User: The target is an AAA family ATPase from Bacillota.

Target sequence: MKRLILLGGPMGVGKTTAARCLNRLLPRSVMLDGDWCWMMDPFVVNEETKEMVLENITALLRNFLRCSQLDHVILSWVMDRPEIVQALLERLDRESFRLTHLSLVCSPQELRRRLEKDVAAGLREEEVIPRSLARLPLYAGAGGRLLPVDGLTPEETARQIARWVEEEG

Starting minibinder: GSSKENLENLIEWLKKKKDNADDKIFALFLEFFVYELGENGNNEEYYKEFKKLLEKYKKAKDEDKKKLRKKLIEKFDEIVKSQ

Predicted complex (target, then binder):
Amino acid sequence: MKRLILLGGPMGVGKTTAARCLNRLLPRSVMLDGDWCWMMDPFVVNEETKEMVLENITALLRNFLRCSQLDHVILSWVMDRPEIVQALLERLDRESFRLTHLSLVCSPQELRRRLEKDVAAGLREEEVIPRSLARLPLYAGAGGRLLPVDGLTPEETARQIARWVEEEG
Amino acid sequence: GSSKENLENLIEWLKKKKDNADDKIFALFLEFFVYELGENGNNEEYYKEFKKLLEKYKKAKDEDKKKLRKKLIEKFDEIVKSQ
């Protein structure tokens, strides 16, 4: 039975880097960064673009889940509300996979530190910092498990996720 | 959601999960609350008192943590209601 791994977390928490490490650890695996589906210029957020992005993400996930060469499908995406996860799962064949849902979280001081590092490297705009921090408490209600990553490297985070996947069977 | 609405949702979650939540997760979200108090510059006396109680919780033995969780949730609730 295939496994879909939904890896949530606020921008800057390191979920994409952890997902890349997890992709290298898990056999026969593929990774999708949901933010890739927002790489449009100009950046326009409305009901149409939200639906388009959701459909594109789920179309890719369906293709990965149907591929006989893949056993682990990893989605890295913010997913700070249970409605987002529900909307993804409604568009998938729930009988065709086991679900692992978790979100990476960290203290606000650590999240700010990580975001400031990204800004200094030119990877993010400074205005992202307060927006990401404001969304951190949403993960309490997002569903799935929470993995605190203060003091963890991306590799250590990925190893912990892999242990949880093994424990679930 | 607004910042205040997010805090109200967080305290509701903590109340529901207080006996079952992982200690690191519980402390992490209370650190977010301390962070919000410091950023808003309000209730400086509540901020200091709450921070001290949170540091005590983080160092406490497992047998004492349940009582301290209850105190932290009560203080959190008081501070949010005083706004």
């Amino acid at each position: 039975m295939k496994r879909l791994i939904l890896l949530g977390g606020p921008m800057g928490v390191g979920k994409t880097t952890a997902a890349r490490c997890l992709n290298r650890l898990l056999p026969r695996s593929v990774m999708l960064d949901g933010d890739w589906c927002w790489m449009m210029d100009p950046f326009v957020v409305n009901e149409e673009t939200k639906e388009m992005v959701l459909e594109n993400i789920t179309a890719l996930l369906r293709n990965f889940l149907r591929c006989s060469q893949l056993d682990h499908v990893i989605l890295s995406w913010v997913m700070d509300r249970p409605e987002i996860v529900q909307a993804l799962l409604e568009r998938l064949d729930r009988e065709s996979f086991r679900l692992t849902h978790l979100s990476l979280v960290c203290s606000p001081q650590e999240l700010r530190r990580r975001l400031e590092k990204d800004v200094a490297a030119g990877l993010r705009e400074e205005e992202v910092i307060p927006r990401s921090l404001a969304r951190l408490p949403l993960y309490a209600g997002a569903g799935g498990r929470l993995l605190p990553v203060d003091g963890l490297t991306p590799e250590e985070t990925a190893r912990q996720i892999a242990r949880w996947v093994e424990e679930e069977g | 959601g607004s910042s205040k609405e997010n805090l109200e949702n967080l305290i509701e979650w903590l109340k529901k999960k207080k006996d079952n939540a992982d200690d690191k997760i519980f402390a992490l979200f209370l650190e977010f609350f301390v962070y919000e108090l410091g950023e808003n510059g309000n209730n400086e006396e509540y901020y200091k008192e709450f921070k001290k109680l949170l540091e005590k919780y983080k160092k406490a033995k497992d047998e004492d943590k349940k009582k301290l969780r209850k105190k932290l949730i009560e203080k959190f609730d008081e501070i949010v209601k005083s706004q």

All structures and binding changes here are a computational model's predictions, not measurements.

What does the binder edit K24R do?

Advisor: K24R scores above the starting design and becomes the current lead. On the binder's second helix, K24 rests against the target's P148. Arginine keeps that contact and adds a hydrogen bond to the backbone of D150, in a target loop. Its longer reach and extra hydrogen bond donors probably explain the gain.

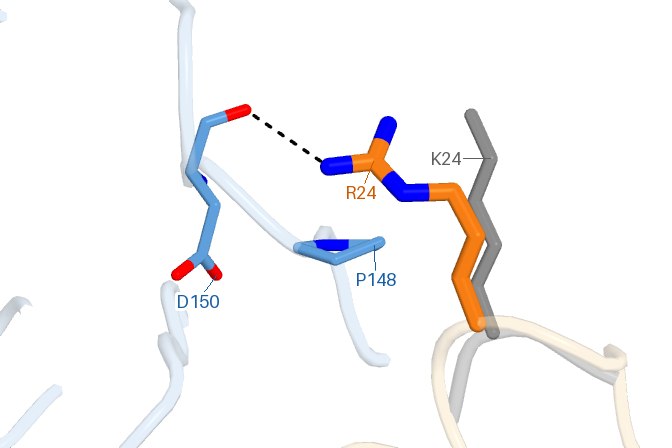
K24R beside the target's P148 and D150, with the old side chain gray, the new one orange and target residues blue. Here and below, any dashes link polar atoms that lie close in one sampled model; only those that persist from model to model count as bonds in the text.

User: What about Y35Q, farther along that helix?

Advisor: The calculation strongly disfavors it. Y35 lies against the target's P108 and L133 and hydrogen bonds to R112, whereas the glutamine variant cannot be placed reliably on the target. Glutamine can also form hydrogen bonds, so the broad aromatic ring may be what is missed.

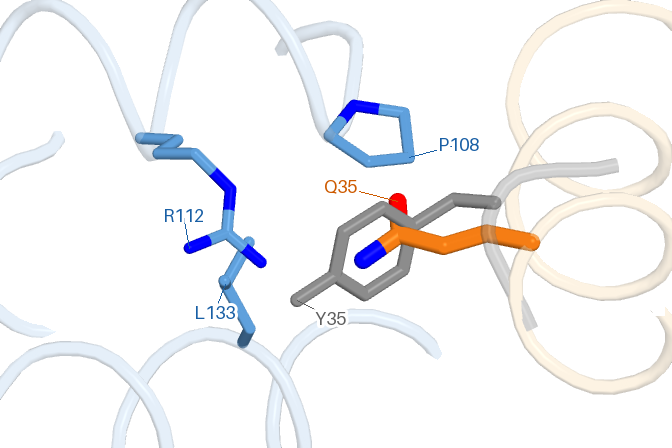
Y35Q with the target's P108, R112 and L133.

User: How do R24W and L28I fare together?

Advisor: By the model, that candidate is much less likely to bind than the current lead. R24 contacts the target's P148 and D150, and L28 nestles against V105 and C106. With both replaced, no dependable binding arrangement emerges. Tryptophan may not reproduce arginine's hydrogen bond, and isoleucine branches closer to the backbone than leucine, but either edit could be responsible.

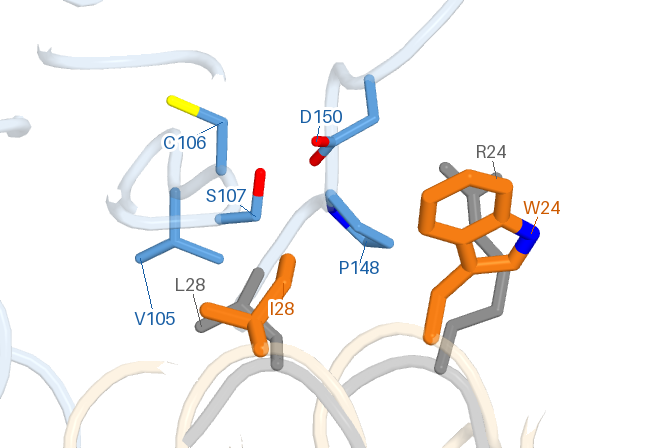
R24W and L28I near the target's V105, C106, S107, P148 and D150.

User: And E39F?

Advisor: It scores far below the current lead. E39, on the second helix, only grazes the target's R112, yet with phenylalanine the model cannot settle on a complex. Losing a negative charge near that arginine might matter, though so faint a contact does not explain so large a drop.

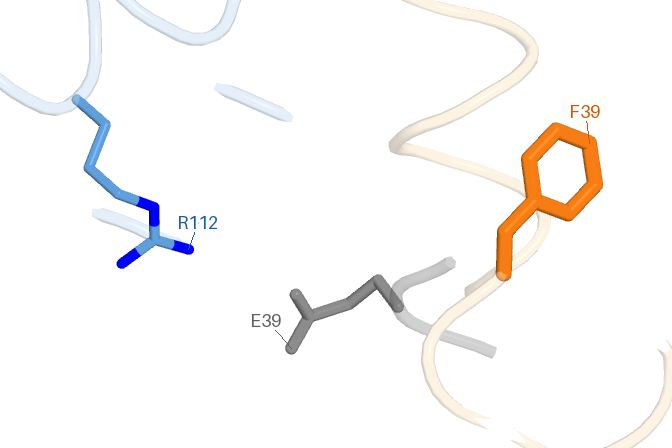
E39F near the target's R112, with the variant laid onto the earlier design's pose.

User: What happens with L28M plus E31M?

Advisor: The pair is heavily disfavored by the calculation. In the current lead, L28 meets the target's V105 and C106 while E31 leans on P108. The candidate's placement is too uncertain to read new contacts. Methionine is more flexible than leucine and lacks glutamate's charge, but those effects cannot be separated here.

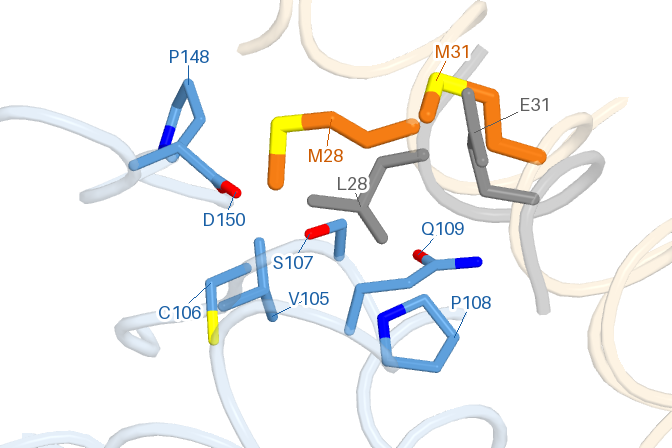
L28M and E31M with the target's V105 to Q109, P148 and D150.

User: Suppose W13A is combined with L28F?

Advisor: This candidate falls far below the current lead in score, with no trustworthy position on the target. W13, on the first helix, touches the target's A140 and L146 and hydrogen bonds to the A140 backbone. Alanine removes that ring, while phenylalanine adds bulk where L28 meets V105 and C106. A gap, crowding or both could be the cause.

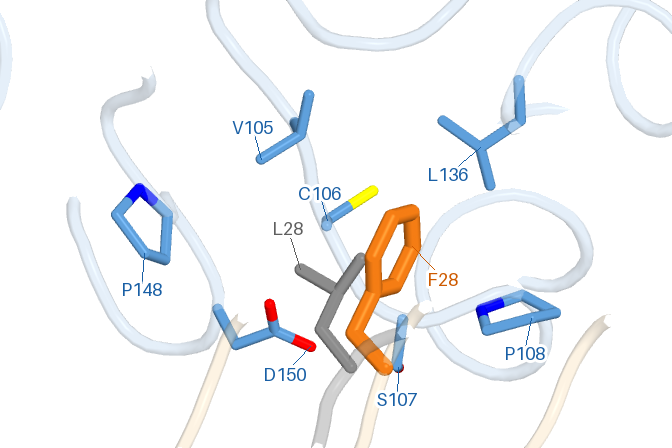
L28F among target residues including V105, C106, P108, L136 and P148.

User: What does F32I do?

Advisor: F32I is strongly favored by the calculation and becomes the current lead, with R24 retained. F32, on the second helix, contacts the target's L136 and P137. Isoleucine holds both and also meets P108.

Other contacts shift too. The binder's N6 now touches P137 and hydrogen bonds to the A134 backbone, and R24 bonds to the P148 backbone. Meanwhile W13 loses L146, F29 loses P137 and E31 loses P108. A more compact hydrophobic side chain seems to let both helices seat better against this nonpolar patch.

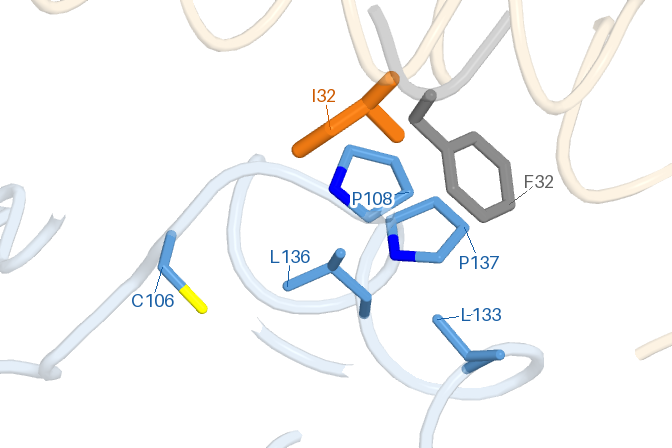
F32I with the target's C106, P108, L133, L136 and P137.

User: How about L28P?

Advisor: The model makes it much less likely to bind. L28 now fits against the target's V105, C106, S107 and P148, but the proline variant yields no reliable complex. Proline has less reach and lacks the backbone NH that a helix uses, so it probably harms both the packing and the second helix itself.

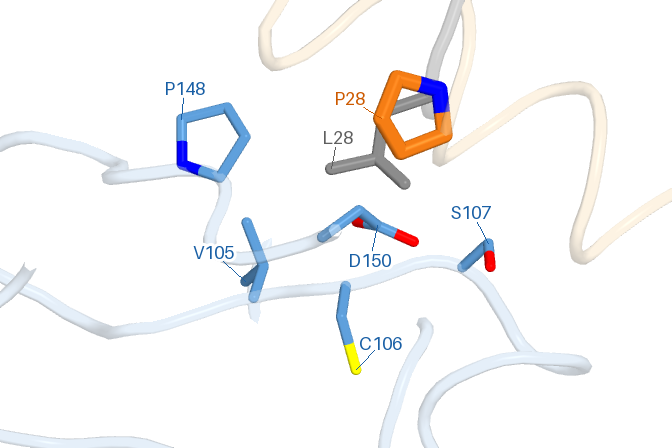
L28P near the target's V105, C106, S107, P148 and D150, with the variant laid onto the earlier design's pose.

User: And the neighboring edit F29M?

Advisor: It scores below the current lead. F29 spans the target's A140 and L146, whereas methionine retains only A140. The binder's L10 picks up P137, apparently without making up the difference. A wide, rigid ring seems to cover this hydrophobic surface better than a slender chain.

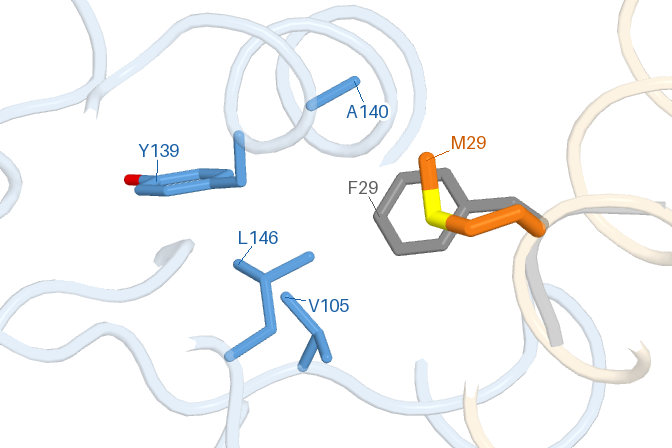
F29M with the target's V105, Y139, A140 and L146.

User: What comes of N9I with W13Y, both on the first helix?

Advisor: Together they are more likely to bind, by the model, and join R24 and I32 in the current lead. N9 has no persistent target contact, while isoleucine reaches the target's A140. Tyrosine gives up W13's hydrogen bond to the A140 backbone but touches both A140 and L146. The binder's E5 also gains a salt bridge with R81, and L10 meets P137. Better nonpolar coverage around A140 is a plausible reason, though neither edit can take the credit alone.

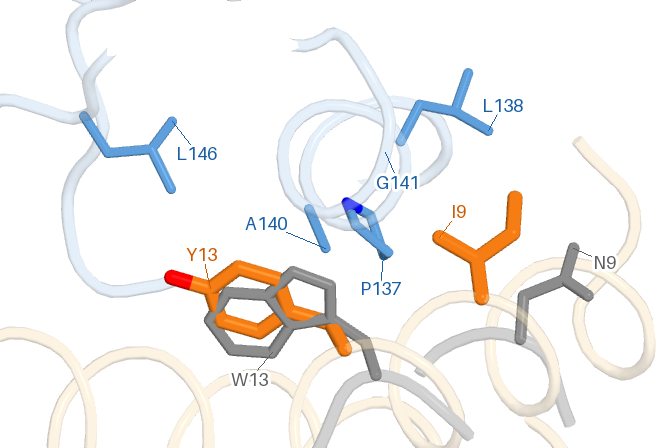
N9I and W13Y with the target's P137, L138, A140, G141 and L146.

User: What about N6G?

Advisor: The calculation disfavors it. N6 hydrogen bonds to the target's A134 backbone and rests on P137, while glycine merely brushes P137 and L138. The binder's Y35 gains a hydrogen bond to R112, but F29 loses V105. Removing the side chain likely costs a polar anchor, and glycine may also loosen the first helix.

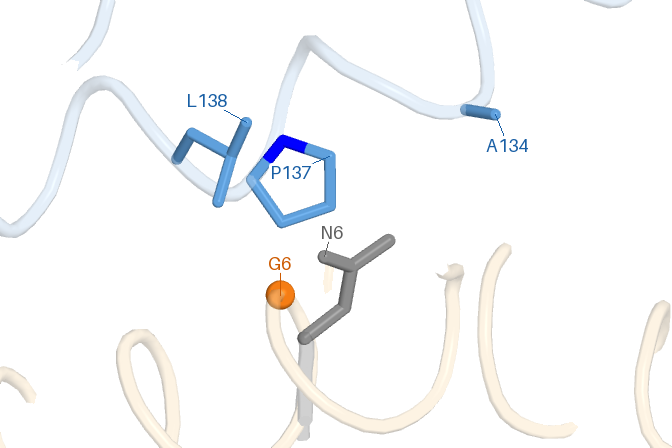
N6G with the target's A134, P137 and L138.

User: How do L10V and V34I do together?

Advisor: They score about level with the current lead, which stays. V10 touches the target's P137 as L10 does, and binder position 34 makes no lasting target contact with either side chain. I9 moves from A140 to P137, Y13 loses L146, and the E5 salt bridge to R81 disappears. The contacts do not explain why those losses cost so little.

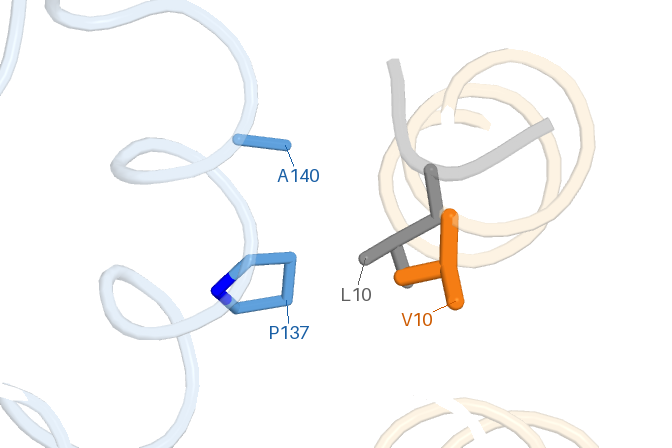
L10V with the target's P137 and A140.

User: And A27D with L28V?

Advisor: That candidate is far less likely to bind, by the model. Binder position 27 stays clear of the target before and after. V28 keeps only C106, losing leucine's contacts with V105, S107 and P148. The E5 salt bridge and N6's hydrogen bond to A134 also go. Valine looks too short for this site, although aspartate, a poor helix former, may contribute.

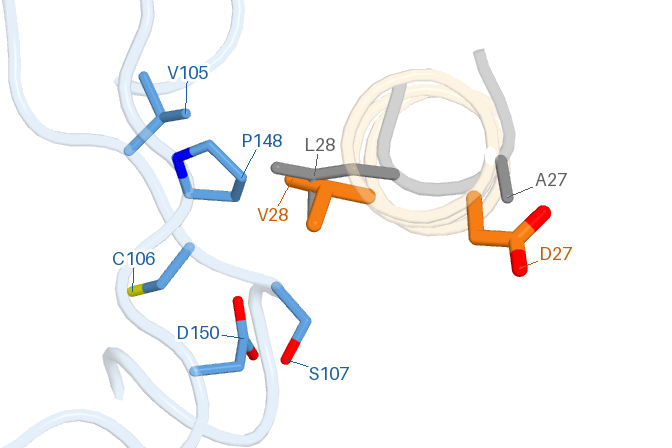
A27D and L28V, with the target's V105, C106, S107, P148 and D150.

User: What does L10E do?

Advisor: It scores far below the current lead. L10 lies against the target's P137, while glutamate contacts A140 instead. The binder's S3 gains L138, but N6 loses both A134 and P137, and E5 parts from R81. A charge on this nonpolar surface probably displaces the first helix.

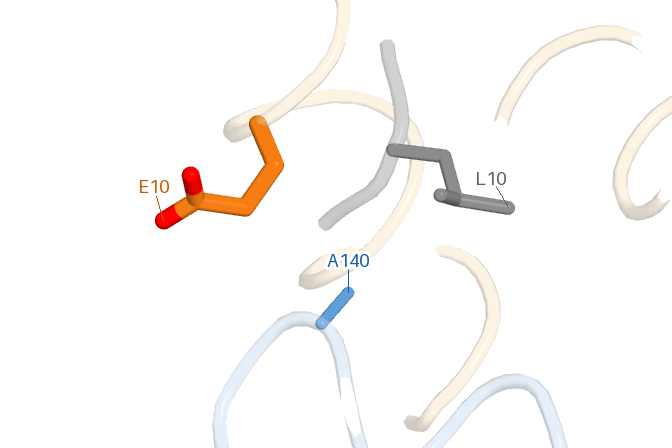
L10E near the target's A140, with the old binder laid onto the new pose.

User: And L10V by itself?

Advisor: The calculation neither favors nor disfavors it, so L10 stays. Valine preserves the contact with the target's P137, though the binder's E5 loses R81, I9 loses A140 and Y13 loses L146. This resembles the candidate that also carried V34I, suggesting that edit does little. Considering glutamate too, position 10 seems to depend more on nonpolar character than on exact size.

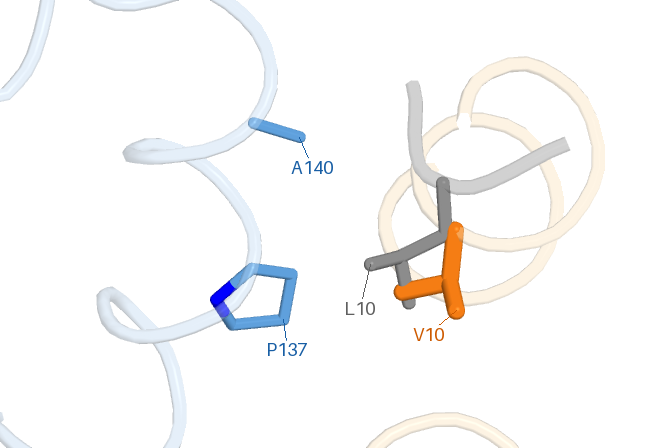
L10V alone, with the target's P137 and A140.

User: Which design is best overall, and what does this target want?

Advisor: The best carries N9I, W13Y, K24R and F32I. It scores far above the start, and its predicted interface is confident.

Final sequence: GSSKENLEILIEYLKKKKDNADDRIFALFLEIFVYELGENGNNEEYYKEFKKLLEKYKKAKDEDKKKLRKKLIEKFDEIVKSQ

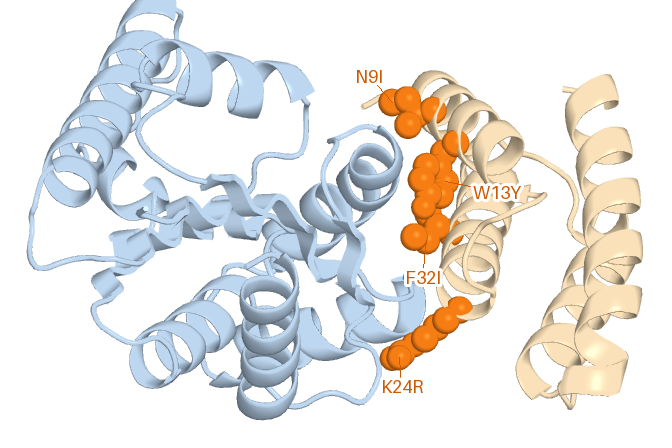
The final complex, with the target pale blue, the binder pale orange and side chains that differ from the start as orange spheres.

The predictions favor a closely fitted hydrophobic face on the binder's second helix. That means compact I32 against the target's P108, L136 and P137, aromatic F29 over V105, A140 and L146, and aromatic Y35 against P108. L28 fits against V105 to S107 and P148. Every candidate replacing it scores far lower, although only proline appears without another edit. I25 and E36 also make contact but are untested.

On the first helix, the calculation favors I9 and Y13 as a pair around the target's A140, with leucine or valine at position 10 against P137. Among polar side chains, it favors N6, which bonds to the A134 backbone, and arginine over lysine at 24, beside P148. The E5 salt bridge appears dispensable, since the L10V candidates score about the same without it.

The predictions argue against a negative charge at binder position 10, glycine at 6, proline at 28, methionine at 29, glutamine at 35 and phenylalanine at 39.